User: What surface does this minibinder cover on its target, a bacterial phasin domain-containing protein?

Target: MTDAKKMAKQMIDFYKTTFDNSFSAMMMLQEQMERMSTMFWGQMTNLPDESKKALLEWTKNYKKGCEEFKKMMDDSFKKLETYFAEGEKPEKAKAV

Starting binder: DDLSEIVDELKVRRVLFFGFFKKRKDFLAFFLFLIKSSSSSSDSDSSKSTSIESQIFSQIRKLEKIEEYAEETDPVFMEFLEEVLEEE

Predicted complex (target, then binder):
Amino acid sequence: MTDAKKMAKQMIDFYKTTFDNSFSAMMMLQEQMERMSTMFWGQMTNLPDESKKALLEWTKNYKKGCEEFKKMMDDSFKKLETYFAEGEKPEKAKAV
Amino acid sequence: DDLSEIVDELKVRRVLFFGFFKKRKDFLAFFLFLIKSSSSSSDSDSSKSTSIESQIFSQIRKLEKIEEYAEETDPVFMEFLEEVLEEE
């Protein structure tokens, strides 16, 4: 395995870790916002139920979009890992 | 080349990623507007309203720091991939 392939794998691992950290932090902030919103709405009785429903629907759709995006990114990382791993395949094995 | 296709895919997906930061910042700005509208007429609720506003600003600030971190690391990785493509 060449030093260039080692460097590529290290760069992919670094970027994947950075993305996972950023995404996790974003989702943690989303959970904090949901708790804050719930406390705020629970203390205010003058807001229409339709407004509360719209906010809950927005939150649900945002989270779903984030989860679907995470899967898309994981797929892209797998493609990169596969691309740089193709040179590790044994050359001699036909029947193995 | 397969790497060229993966790089193009990542360019599109990084636009989507930063779009999630924008959507959330827009939501927080709207939420702040609702709170200011609800609390404008009450003296006894001013300290509670200020606390919620401070929490929203803290959320925006934390979100901006996460976005900054991603903006610093994303170009480094993309430049690396483009250099690999050019060596081909």

Model: Its two helices cover a long, mostly helical surface rich in methionines and aromatic residues. All structures and outcomes here are computed predictions, untested by experiment.

User: Call the best design so far the incumbent. What does the binder mutation R24Q do?

Model: Arg24, in helix 1, lies against target Leu29, Gln30 and Tyr62 and hydrogen-bonds to the Leu29 backbone. The mutation is predicted to improve binding, making this design the incumbent. Glutamine still meets Gln30 and hydrogen-bonds to Tyr62, while binder Phe17 gains target Phe23. A smaller, neutral residue may fit more easily here.

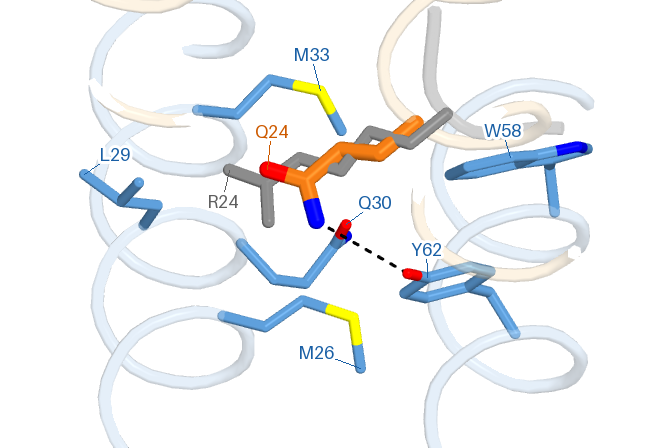
R24Q, with the old side chain gray, the new one orange, and target residues including Leu29, Gln30 and Tyr62 blue. Only one of the repeated predictions is pictured each time, with dashes for its possible hydrogen bonds; some don't hold up in repeat predictions, and the text doesn't count them.

User: What about L10Y+F17N+K23F+V84I?

Model: On the target, Leu10 touches Met73, Ser76 and Leu80; Phe17 touches Phe19, Ser22, Phe23 and Phe69; Lys23 meets Tyr62; and Val84 meets Phe84. This combination is predicted to impair binding and is dropped. Tyr10 trades Leu80 for target Phe77, positions 23 and 84 keep their partners, and Asn17 retains only Phe69. Withdrawing a ring from that aromatic cluster is a plausible cause, though it is not isolated.

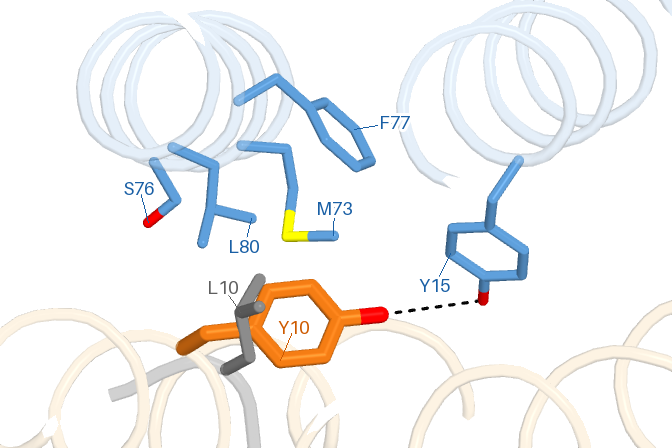
L10Y beside target Met73, Ser76, Phe77 and Leu80.

User: And F17L+I35M+I66R+E88Q?

Model: Binder Phe17 sits in its cluster, Ile35 touches target Phe40, Ile66 spans target Ser22, Ala25 and Leu29, and Glu88 hydrogen-bonds to target Tyr83. Predicted binding is impaired, so the incumbent stays. Leu17 keeps only Phe69, Met35 keeps Phe40, Arg66 loses Leu29, and Gln88 just grazes Tyr83. Hydrophobicity alone may not suffice at 17, although the other losses could matter too.

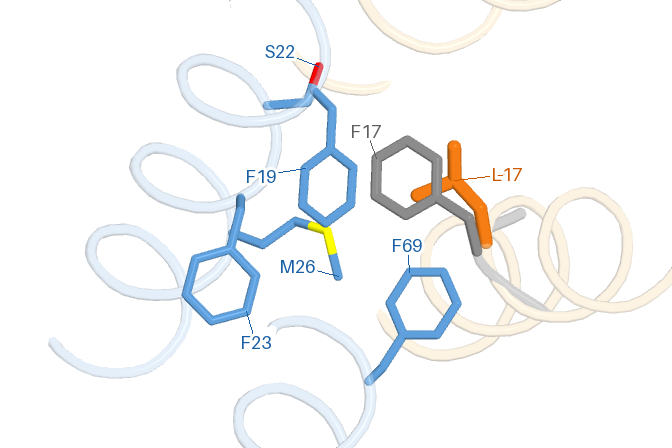
F17L among target Phe19, Phe23 and Phe69.

User: How does L34S fare?

Model: Leu34 rests against target Trp41. Predicted binding is about the same, and leucine stays. Serine keeps that contact and adds a hydrogen bond to the tryptophan, perhaps offsetting the lost nonpolar surface.

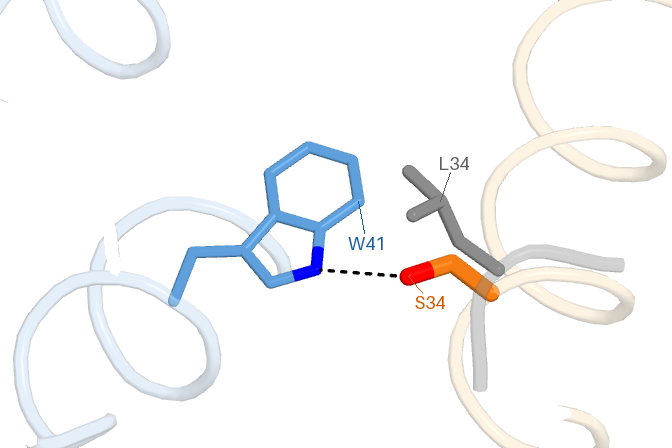
L34S beside target Trp41.

User: What happens with F17Q+K48I?

Model: Phe17 occupies the target's aromatic cluster, while Lys48, in helix 2, scarcely reaches target Gln43. The pair is predicted to impair binding and is discarded. Ile48 now contacts Gln43; Gln17 keeps Phe19 and Phe69 and hydrogen-bonds to Ser22, but loses Phe23. An amide is probably a poor substitute for a ring among phenylalanines.

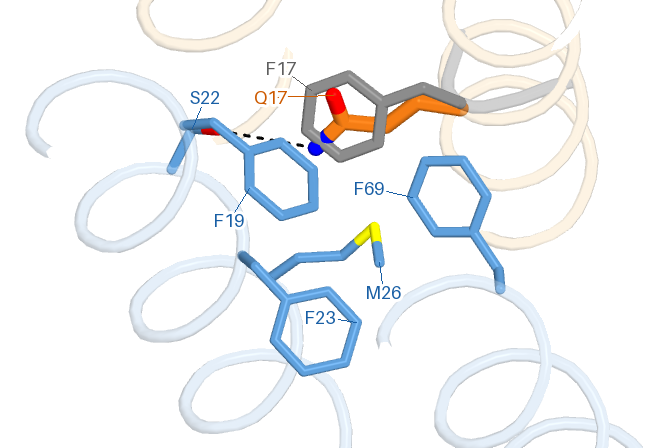
F17Q near target Phe19, Ser22, Phe23 and Phe69.

User: What does L10F do?

Model: Leu10 lies against target Met73, Ser76 and Leu80. Predicted binding hardly moves, leaving the incumbent in place. The ring also reaches target Phe77, but that extra contact brings no clear benefit in this design.

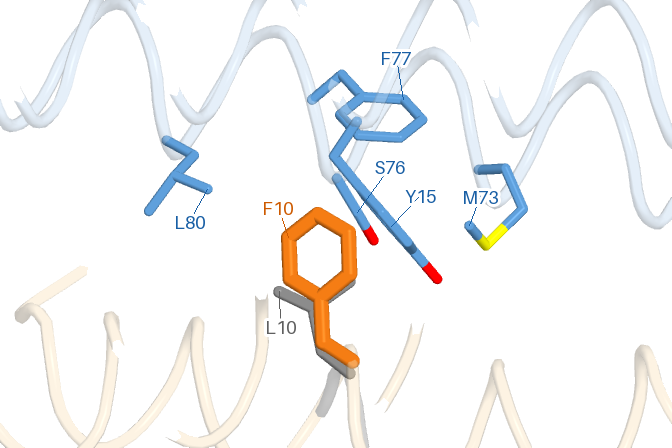
L10F with target Met73, Ser76, Phe77 and Leu80.

User: And S54K?

Model: Ser54, in helix 2, has no lasting contact with the target. The mutation is predicted to leave binding essentially unchanged and is not kept. Lysine finds no partner either, which probably explains why.

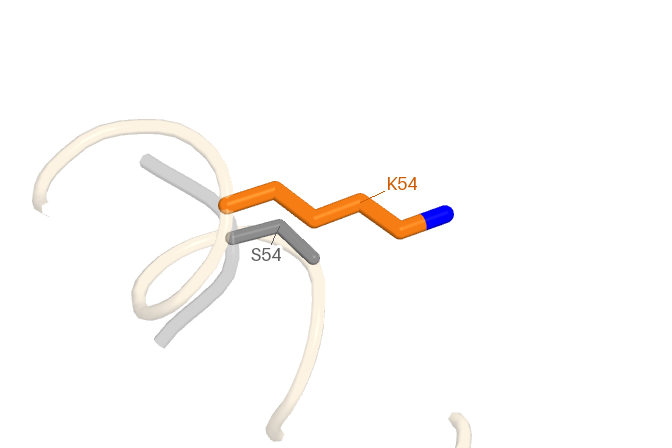
S54K, with no target residue close enough to draw.

User: How about R13K+F20L+K62Q+F77L?

Model: Arg13 contacts target Met72, Met73 and Ser76, and Phe20 contacts target Met26, Tyr62, Gly65, Cys66 and Phe69. Binder Lys62 meets target Leu29, and binder Phe77 meets target Met11, Ile12, Tyr15 and Leu80. Binding is predicted to hold level, so nothing is adopted. Lys13 preserves the hydrogen bonds to Ser76 and the Met72 backbone, and Gln62 keeps Leu29. Leu20 loses only Gly65, and Leu77 only Leu80, so the replacements seem to do similar jobs.

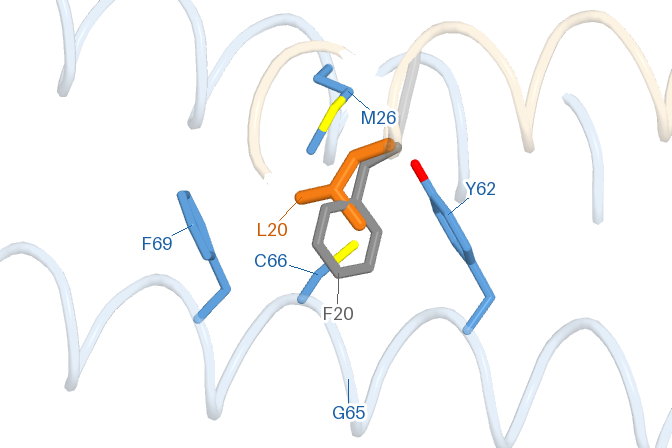
F20L among target Met26, Tyr62, Cys66 and Phe69.

User: What comes of F20L+Q24R+I66V+Y69I?

Model: Phe20 and Gln24 both engage target Tyr62, Ile66 spans target Ser22, Ala25 and Leu29, and binder Tyr69 leans on target Thr18. Together the mutations are predicted to impair binding, and the incumbent stands. Leu20 keeps most partners, Val66 loses Leu29, and Ile69 only brushes the target. Arg24 hydrogen-bonds to target Gln30 and the nearby backbone, yet it reverses the earlier improvement, so its bulk may contribute.

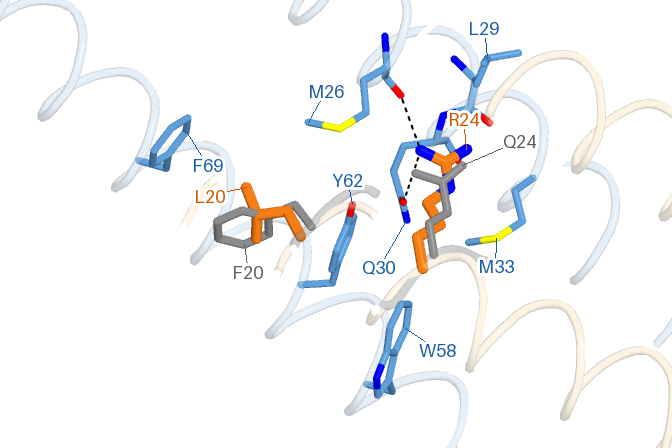
Q24R and F20L near target Met26, Leu29, Gln30 and Tyr62.

User: And F20V+K23G+D74N+F80V?

Model: Phe20 and Lys23 share target Tyr62, Asp74 hydrogen-bonds to target Tyr15, and binder Phe80 covers target Met7, Ala8 and Met11. Predicted binding is similar, and none is retained. Val20 loses target Gly65 and Phe69 but keeps its backbone hydrogen bond to Tyr62, while Gly23 makes little contact. Asn74 and Val80 keep their partners. A new salt bridge from binder Glu88 to target Lys5 may offset the losses.

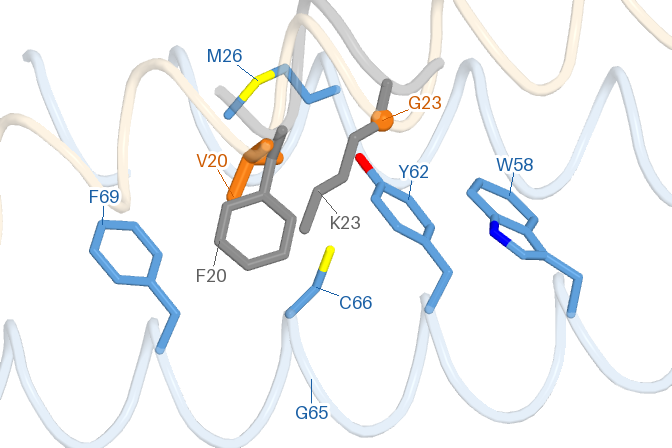
F20V and K23G near target Met26, Trp58, Tyr62 and Cys66.

User: What about Q55I?

Model: Binder Gln55 touches target Met36. No real change in binding is predicted, so glutamine remains. Isoleucine meets the same methionine, suggesting that either chemistry serves.

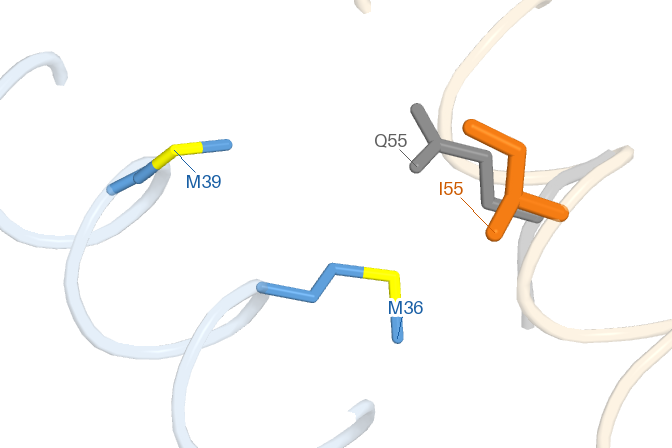
Q55I beside target Met36 and Met39.

User: How does F20L+Q24A+F27M+F31D do?

Model: Phe20 and Gln24 adjoin target Tyr62; Phe27 contacts target Met33, Leu55 and Trp58; and Phe31 contacts target Met36, Ser37, Phe40 and Trp41. The design roughly matches the incumbent in predicted binding and does not replace it. Leu20 keeps most contacts, Ala24 scarcely reaches Tyr62, and Met27 holds only Trp58. Asp31 hydrogen-bonds to Ser37 and Trp41, possibly compensating for the thinner packing.

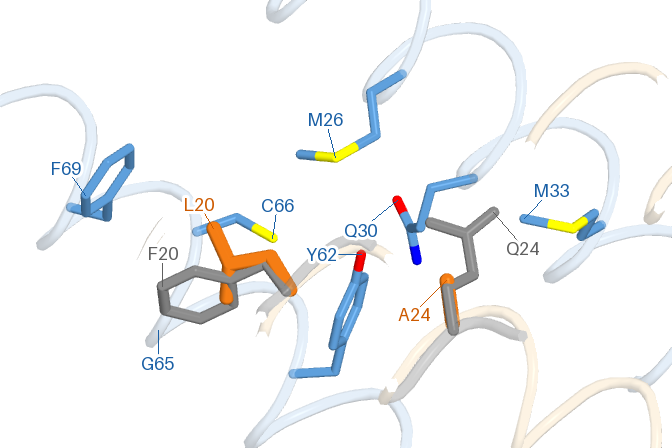
F20L and Q24A near target Met26, Gln30 and Tyr62.

User: And L16Q+F20L+Q59L+I66V?

Model: Leu16 and Phe20 share target Phe69. Gln59 touches target Leu29 and Met33, hydrogen-bonding to the Leu29 backbone, and Ile66 also reaches Leu29. This set is predicted to improve binding and becomes the incumbent. Gln16 and Leu20 keep Phe69, Val66 loses Leu29, and Leu59 settles against target Gln32, Met33 and Met36. Binder Gln24 also gains Met33. Leucine plausibly suits that methionine-rich patch, but no single mutation can take the credit.

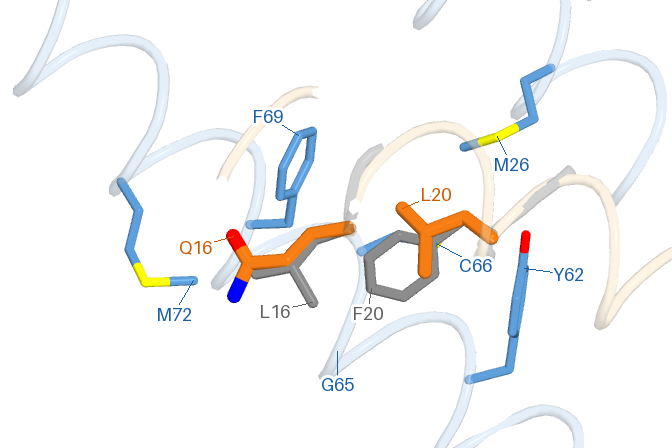
F20L and L16Q near target Met26, Tyr62, Phe69 and Met72.

User: What does Y69T+E87N do?

Model: Binder Tyr69 lies over target Thr18 and Ser22, while Glu87 has no stable partner. Predicted binding stays level, and both mutations are set aside. Neither new residue holds a contact, so the tyrosine's packing appears dispensable.

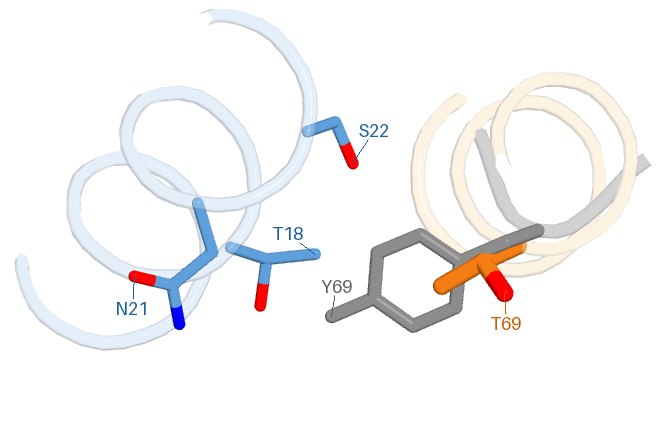
Y69T near target Thr18, Asn21 and Ser22.

User: What about Q24W?

Model: Gln24 now sits among target Met26, Met33 and Tyr62, hydrogen-bonding to Gln30 and the Met26 backbone. Tryptophan is predicted to impair binding, so glutamine stays. The indole reaches target Trp58 but loses those hydrogen bonds, and binder Phe17, Lys23 and Phe31 lose target Phe23, Tyr62 and Met36, respectively. Its bulk may unsettle the neighboring packing.

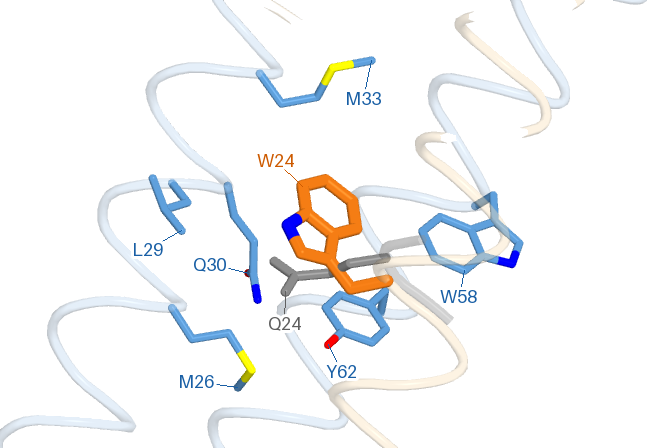
Q24W among target Gln30, Met33, Trp58 and Tyr62.

User: And L10F+D74A?

Model: Leu10 touches target Met73 and Leu80, and Asp74 hydrogen-bonds to target Tyr15. Predicted binding improves, and both mutations carry forward. Phe10 adds target Ser76 and Phe77, while Ala74 rests against Tyr15 without the hydrogen bond. Fuller packing and one less charge near a nonpolar surface may help. L10F alone is neutral on an earlier incumbent, so the gain could depend on D74A, the pairing or the changed background.

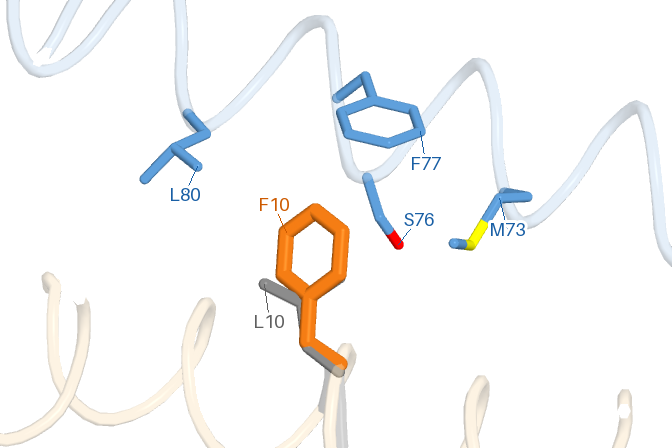
L10F beside target Met73, Ser76, Phe77 and Leu80.

User: How about I6L+S49Y?

Model: Ile6 contacts target Lys79 and Leu80, and Ser49 has no regular partner. The pair is predicted to make little difference to binding and is not adopted. Leu6 adds target Tyr83, while Tyr49 stays unengaged. The similarly sized leucine and isoleucine seem interchangeable here.

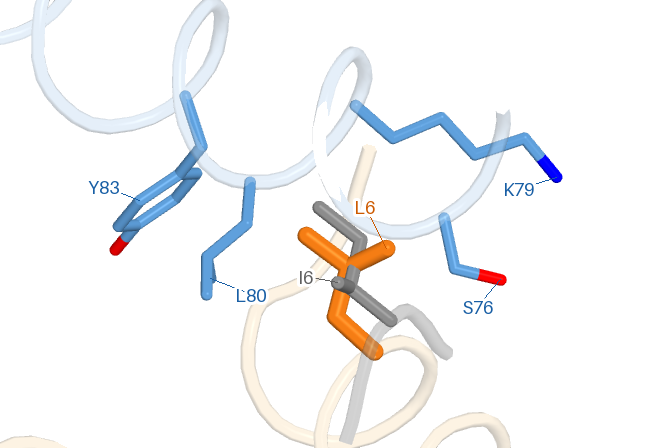
I6L near target Lys79, Leu80 and Tyr83.

User: What happens with Q24L?

Model: Gln24 hydrogen-bonds to target Gln30 and the Met26 backbone. With leucine, predicted binding is comparable, and the incumbent remains. Leu24 nestles among target Met26, Gln30, Met33 and Tyr62 without those bonds, suggesting that avoiding bulk matters more here than polarity.

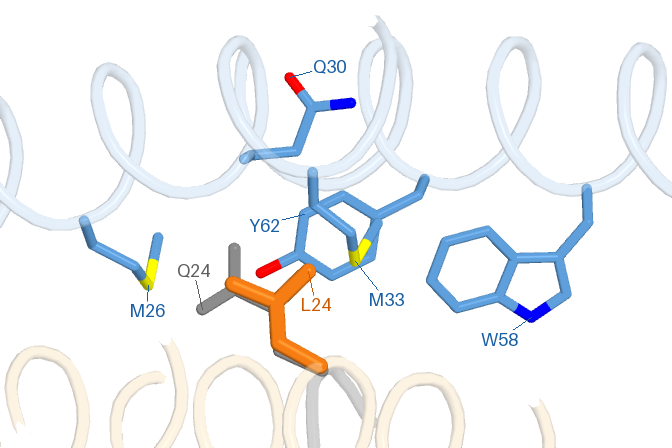
Q24L among target Met26, Gln30, Met33 and Tyr62.

User: And I35V?

Model: Ile35 touches Met44 in a target loop. Binding is predicted to stay much the same, so isoleucine is retained. Valine meets target Phe40 instead, apparently an even exchange of nonpolar partners.

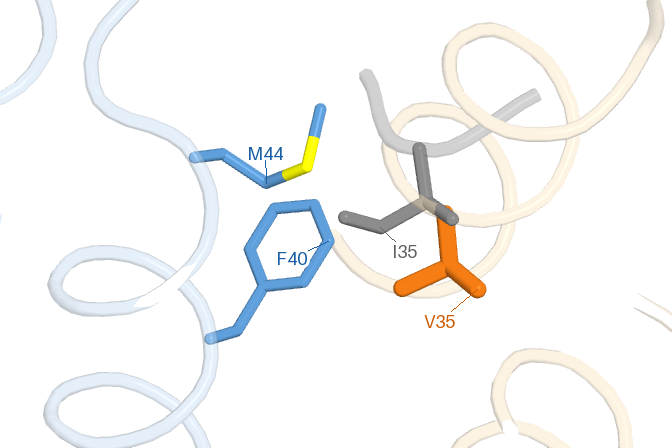
I35V near target Phe40 and Met44.

User: Which design is best overall?

Model: The one carrying L10F+L16Q+F20L+R24Q+Q59L+I66V+D74A. It is predicted to bind far better than the start, with a confidently modelled interface.

Final binder: DDLSEIVDEFKVRRVQFFGLFKKQKDFLAFFLFLIKSSSSSSDSDSSKSTSIESQIFSLIRKLEKVEEYAEETAPVFMEFLEEVLEEE

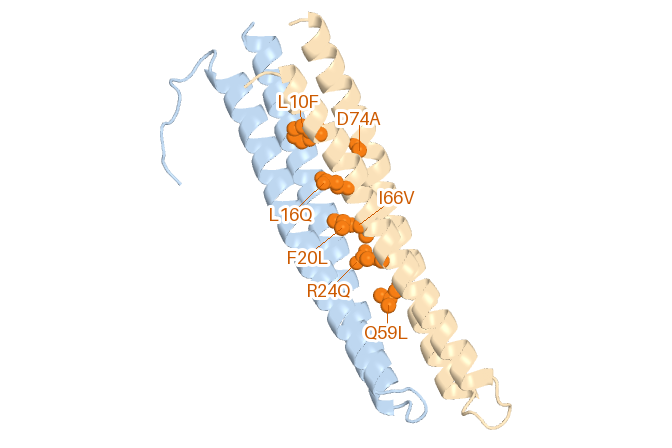
The final complex, with the target pale blue, the binder pale orange and the mutated side chains as orange spheres.

User: What does this target want from a binder?

Model: The predictions favor a long, largely nonpolar face. On helix 1, that means an aromatic ring at 17 against target Phe19, Phe23 and Phe69, a large hydrophobe at 10 by target Met73 and Leu80, and a hydrophobe at 20 that need not be aromatic. Position 24 suits a medium, neutral residue such as glutamine or leucine. Binder Glu9 and Arg13 add polar links to target Ser76, with Glu9 also pairing with Lys79.

On helix 2, the favored design places Leu59 by target Met33 and Met36, and Ala74 and Phe77 against target Tyr15, though their separate contributions are unresolved. Binder positions 34, 35, 54 and 55 tolerate the substitutions tried.

The predictions disfavor bulky arginine or tryptophan at 24. They also caution against replacing binder Phe17: every design that does so fares worse, although each carries other mutations too.